# Swapping antibody side chains against a DUF3806 domain-containing protein

The target, a DUF3806 domain-containing protein from an Acidobacteriota bacterium: MNQLKAIEENAELVINGVGRMCGVQLDYDEKSVEWLDGYIKRNRKDFDEKTVEKMTNILGSFLGECIRRNFGGEWKISENGFGIIFDSKNAVYPFAKTEKHLRNGSEDSIVGLYKMIPVVFNK

The starting antibody Fv, with heavy (HC) and light (LC) chains each numbered sequentially: VH: DVQLQESGPSLVKPSQTLSLTCSVTGDSITREPWSWIRKFPGNRLEYMGFVTYTGNAYYNPSLKSRISITRDTSKNQYYLDLNSVTTEDTATYYCANHNLDYWGQGTLVTVSA VL: DIVLTQSPATLSVTPGNSVSLSCRASQSIFDFLHWYQQKSHESPRLLIKYATTLESGIPSRFSGSGSGTDFTLSINSVETEDFGMYFCQQRESRIPTFGGGTKLEIK

Every structure and binding outcome here is a computational prediction, not a measurement.

## HC Arg31Lys, Glu32Gly, His98Tyr and Leu100Gln

My guess from the model is that HC Arg31Lys, Glu32Gly, His98Tyr and Leu100Gln together strengthen binding. In CDR-H1, Lys31 keeps the salt bridge to target Glu8 and still rests against Arg69, without the old arginine's close approach of like charges. A backbone hydrogen bond to target Arg68 drops out of this model, and position 32 only grazes the target either way.

In CDR-H3, Tyr98 lies against target Gly72 and Gly73, which histidine hardly reached, while position 100 makes no lasting contact. Less repulsion and better packing are plausible explanations, but no single swap can take the credit. This variant becomes the template, the design that the next swaps build on.

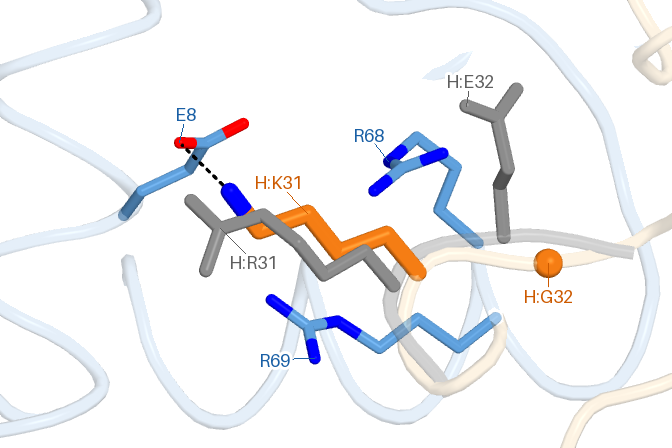
HC Arg31Lys and Glu32Gly near target Glu8, Arg68 and Arg69, with old side chains gray, new ones orange and target residues blue. Here and below, any dashes link polar atoms that lie close in one sampled model; the text counts only contacts that most of the models share.

## LC Phe30Ala

As a result of LC Phe30Ala, predicted affinity is neither gained nor lost to any clear degree. The CDR-L1 phenylalanine leans on Ser88 in a target loop, and alanine only brushes it. That ring contact apparently contributes little. The template keeps Phe30.

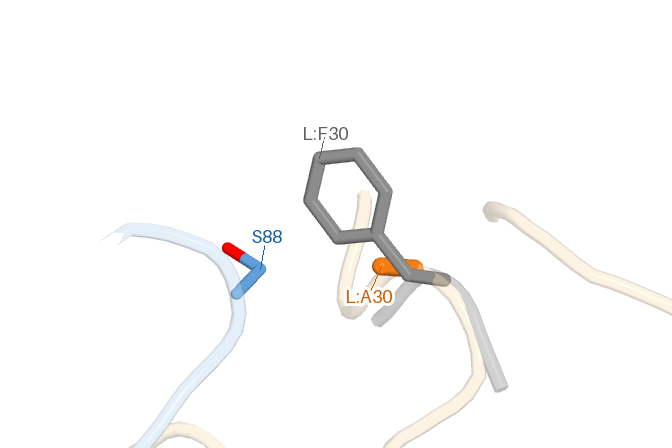
LC Phe30Ala beside target Ser88.

## LC Phe30Leu

The LC Phe30Leu variant, modelled with the target, is seemingly a much weaker binder. Leucine sits against target Ser88 just as phenylalanine does, so the contacts don't explain the drop. Since alanine is tolerated, losing the ring can't be the whole story either. Phe30 stays.

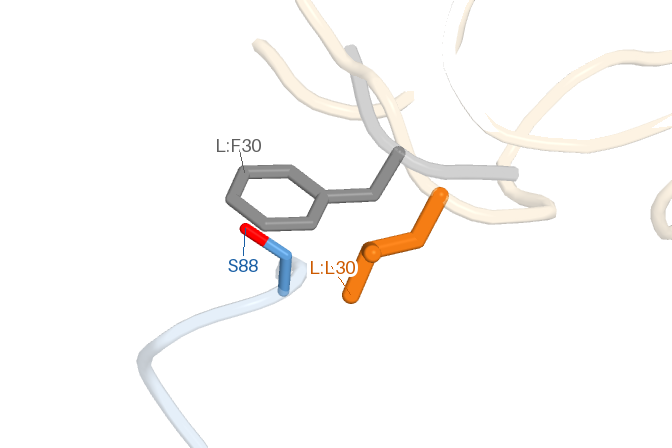
LC Phe30Leu beside target Ser88.

## LC Glu92Tyr

I expect LC Glu92Tyr to weaken binding sharply. In CDR-L3, Glu92 hydrogen bonds to both the side chain and backbone of target Ser88, despite the negative charge of target Asp87 nearby. Tyrosine would remove that repulsion, but its bulky ring is a poor stand-in for a carboxylate. The variant has no reliable docked position, and the template stands.

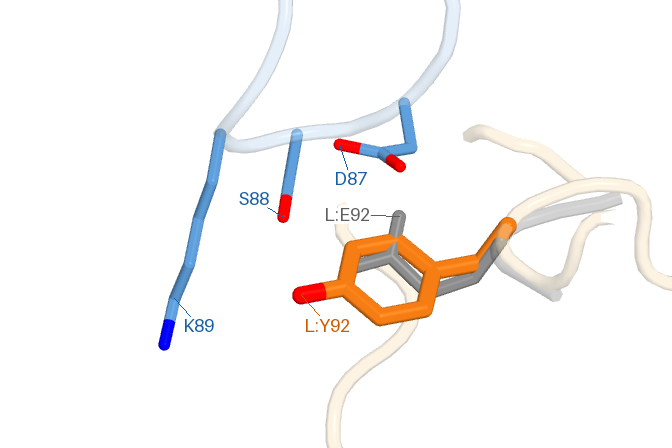
LC Glu92Tyr, laid onto the template's pose, near target Asp87, Ser88 and Lys89.

## LC Glu92Leu

With LC Glu92Leu, much of the predicted affinity is lost. Again the model cannot place the antibody with confidence. Leucine is smaller than tyrosine, but its side chain cannot hydrogen bond at all. Together, these variants suggest that glutamate's bonds to target Ser88 outweigh the cost of sitting near Asp87, and Glu92 is kept.

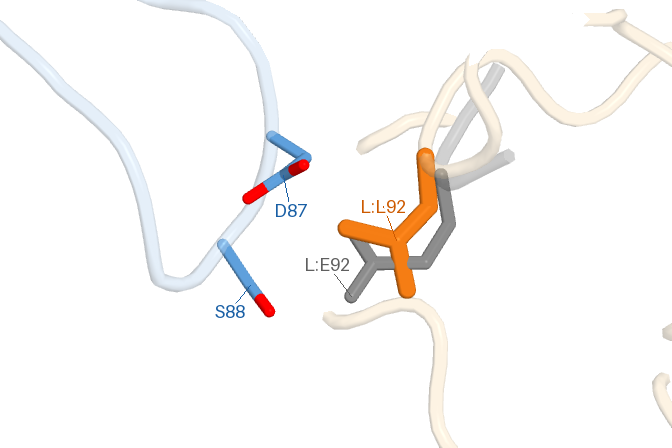
LC Glu92Leu, laid onto the template's pose, near target Asp87 and Ser88.

## LC Arg94Thr

Modelled in complex, the LC Arg94Thr variant looks like a far weaker binder. In the template, this CDR-L3 arginine reaches Asn122 near the target's C-terminus, touching it and hydrogen bonding to its backbone and side chain. Threonine is probably too short to do the same, though no dependable pose emerges to check. Arg94 remains.

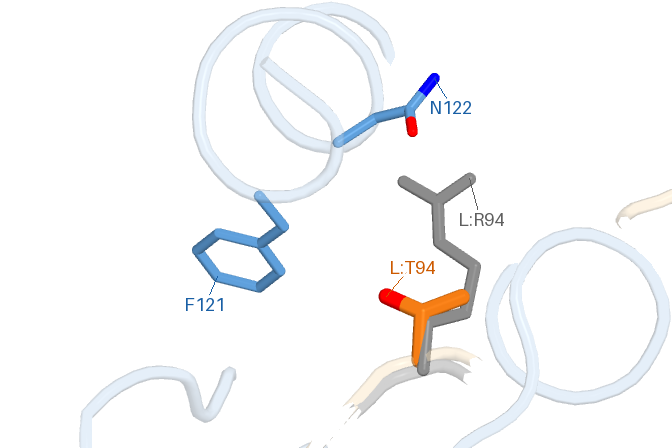
LC Arg94Thr, laid onto the template's pose, near target Phe121 and Asn122.

## HC Thr30Arg

My prediction is that HC Thr30Arg strengthens binding. The CDR-H1 threonine offers only a backbone hydrogen bond to target Arg69. Arginine keeps it, adds salt bridges to target Glu12 on a helix and Asp27 on a loop, and lies against Tyr28. A long, positive side chain suits this acidic patch, apparently enough to offset the nearby charge of Arg69. This variant is the new template.

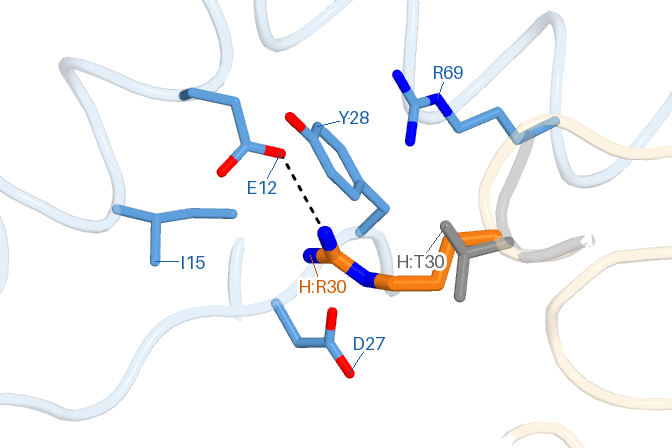
HC Thr30Arg among target Glu12, Ile15, Asp27, Tyr28 and Arg69.

## HC Pro33Glu

As a result of HC Pro33Glu, computed affinity falls steeply. The CDR-H1 proline nestles against target Arg69 and Gly72. Glutamate keeps only the Arg69 contact and forms no salt bridge with it.

The neighbors change too. HC Lys31 gains a backbone hydrogen bond to target Arg69 but stops packing against Glu8, and HC Arg30 loses its hold on target Glu12 and Tyr28. Proline's rigidity may keep this loop aligned, and it stays in the template.

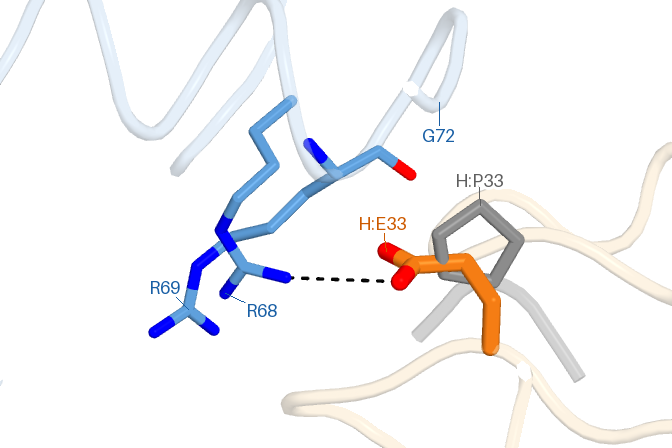
HC Pro33Glu near target Arg68, Arg69 and Gly72.

## HC Tyr98Glu

The modelled HC Tyr98Glu variant appears to bind far more weakly. Glutamate does gain a salt bridge to target Arg68 and a hydrogen bond to the Gly73 backbone. But the CDR-H3 ring's packing over target Gly72 and Gly73 disappears, as does that of HC Tyr53 against target Arg69. Glycines leave the backbone exposed, and a flat ring likely suits that surface better than a charge that is costly to strip of water. Tyr98 is retained.

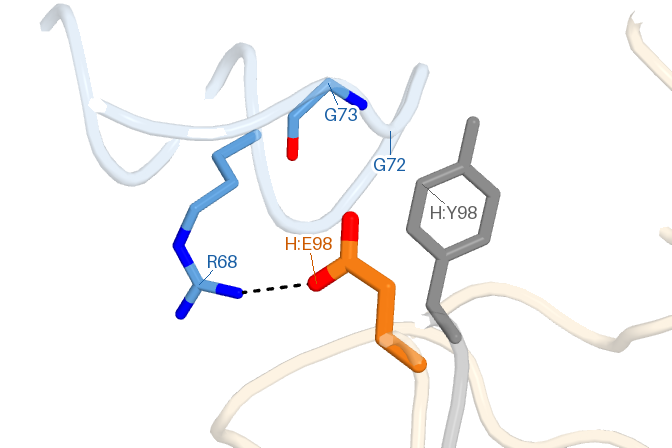
HC Tyr98Glu near target Arg68, Gly72 and Gly73.

## HC Thr52Leu

I expect HC Thr52Leu to weaken binding greatly. The CDR-H2 threonine touches target Asn70, and leucine extends to Phe71 as well, while HC Asn99 picks up contact with target Glu74. Meanwhile, HC Thr54 loses its hydrogen bonds to target Asn70, and HC Pro33 comes away from target Gly72. The extra bulk seems to displace more useful contacts than it adds, so Thr52 stays.

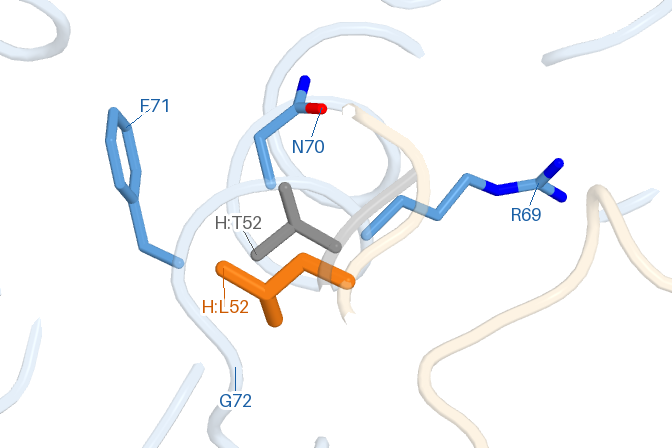
HC Thr52Leu near target Arg69, Asn70, Phe71 and Gly72.

## HC Thr54Asn

With HC Thr54Asn, predicted affinity is gained. Both residues at this CDR-H2 position touch target Asn70 and hydrogen bond to it through backbone and side chain, and asparagine gives up a contact with target Asp29. Its amide may pair more comfortably with Asn70, but the contacts alone don't account for the gain. Asn54 joins the template.

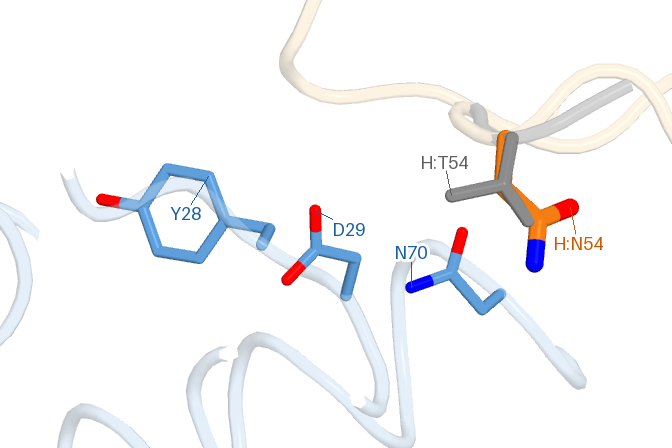
HC Thr54Asn near target Tyr28, Asp29 and Asn70.

## HC Arg30Leu

The HC Arg30Leu variant, as modelled, is seemingly a much weaker binder. The backbone hydrogen bond to target Arg69 survives, but the salt bridges to Glu12 and Asp27 and the contact with Tyr28 vanish. HC Tyr53 also stops packing against target Asp27.

New contacts from HC Asn99 to target Glu74 and LC Arg94 to target Asn122 don't compensate. Like threonine, leucine leaves the acidic patch unpaired, which points to charge and reach as arginine's advantages. The template keeps Arg30.

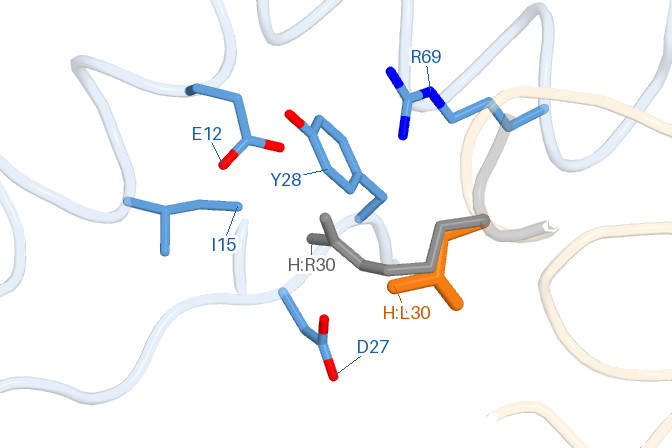
HC Arg30Leu among target Glu12, Ile15, Asp27, Tyr28 and Arg69.

## HC Arg30Lys, Thr52Leu and Asn54Pro with LC Phe30Arg

My guess is that HC Arg30Lys, Thr52Leu and Asn54Pro with LC Phe30Arg severely weaken predicted binding. No trustworthy pose results. Lysine keeps the charge facing target Glu12 and Asp27 but has less reach, proline cannot donate hydrogen bonds to target Asn70, and the LC arginine replaces the ring beside target Ser88. Thr52Leu already fares badly alone, so the other swaps can't be judged individually. None is carried forward.

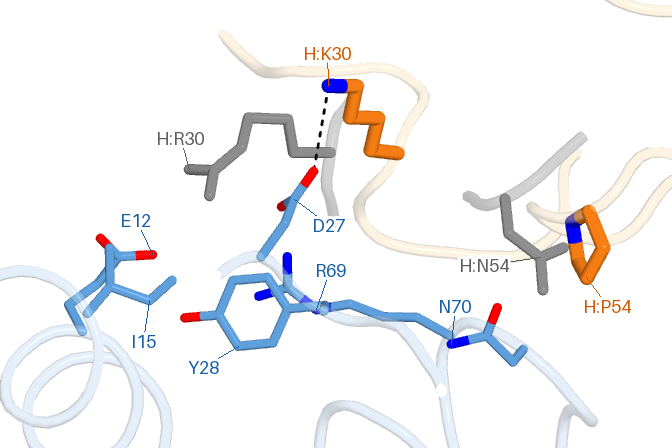
HC Arg30Lys and Asn54Pro near target Glu12, Ile15, Asp27, Tyr28, Arg69 and Asn70.

## HC Lys31Arg, Gly32Asp, Pro33Asp and Tyr98Glu

As a result of HC Lys31Arg, Gly32Asp, Pro33Asp and Tyr98Glu, expected affinity drops heavily. Here too the placement is uncertain. In the template, Lys31 pairs with target Glu8 and makes a backbone hydrogen bond to Arg68, Gly32 skims Arg68 and Arg69, and Pro33 and Tyr98 cover the stretch from Arg69 to Gly73.

Acids might seem a natural match for those target arginines, but glutamate at either HC 33 or HC 98 already does poorly. Lost packing is a plausible cause, though the blame can't be divided. The template is unchanged.

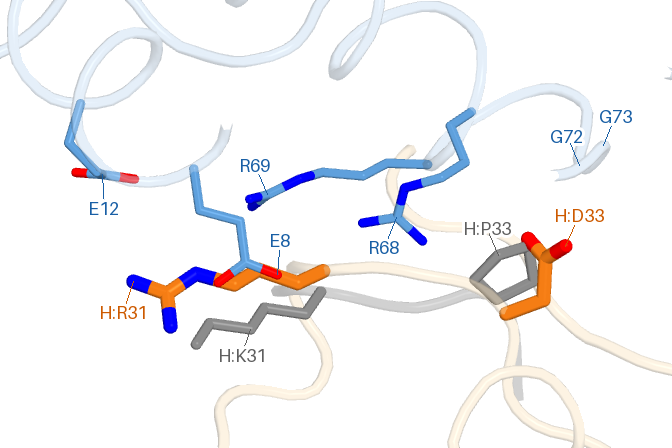
HC Lys31Arg and Pro33Asp, laid onto the template's pose, near target Glu8, Glu12, Arg68, Arg69, Gly72 and Gly73.

## The resulting design

The best design carries HC Thr30Arg, Arg31Lys, Glu32Gly, Thr54Asn, His98Tyr and Leu100Gln, with the LC unchanged. It has a confidently modelled interface and is predicted to bind far better than the starting antibody.

Its sequence: VH: DVQLQESGPSLVKPSQTLSLTCSVTGDSIRKGPWSWIRKFPGNRLEYMGFVTYNGNAYYNPSLKSRISITRDTSKNQYYLDLNSVTTEDTATYYCANYNQDYWGQGTLVTVSA VL: DIVLTQSPATLSVTPGNSVSLSCRASQSIFDFLHWYQQKSHESPRLLIKYATTLESGIPSRFSGSGSGTDFTLSINSVETEDFGMYFCQQRESRIPTFGGGTKLEIK

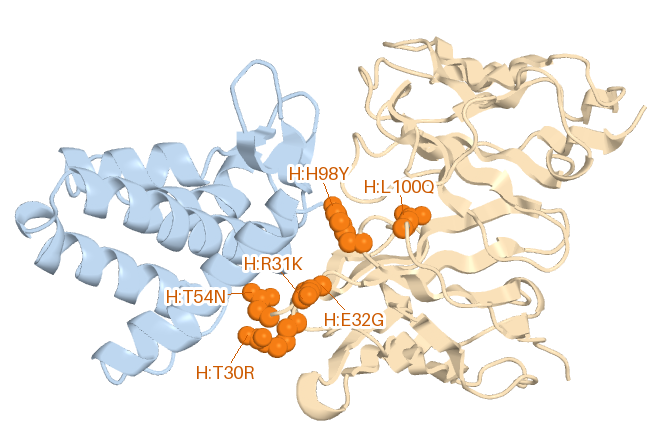
The whole final complex, with the target pale blue, the binder pale orange and side chains that differ from the start as orange spheres.

## What this target wants

On the HC, the predictions favor positive side chains facing the target's acids: Arg30 for Glu12 and Asp27, and Lys31 for Glu8. Along target Arg69 to Gly73, they favor a close fit, with rigid Pro33, small Thr52, polar Asn54 and aromatic Tyr98. HC Tyr53, never swapped, also bonds to target Asp27 and Arg69.

On the LC, they favor a hydrogen bond acceptor, Glu92, for target Ser88 and a long donor, Arg94, for target Asn122. Other LC contacts persist but go untested: Asp31 with target Lys76, Lys49 and Tyr50 with target Glu74, and Phe32 with target Ile85, Asp87 and Ser88.

The models argue against acids at HC 33 or 98, leucine at HC 30 or 52, tyrosine or leucine at LC 92, and threonine at LC 94. LC 30 tolerates alanine but not leucine. Above all, they disfavor swaps that add a contact while disturbing those their neighbors already make.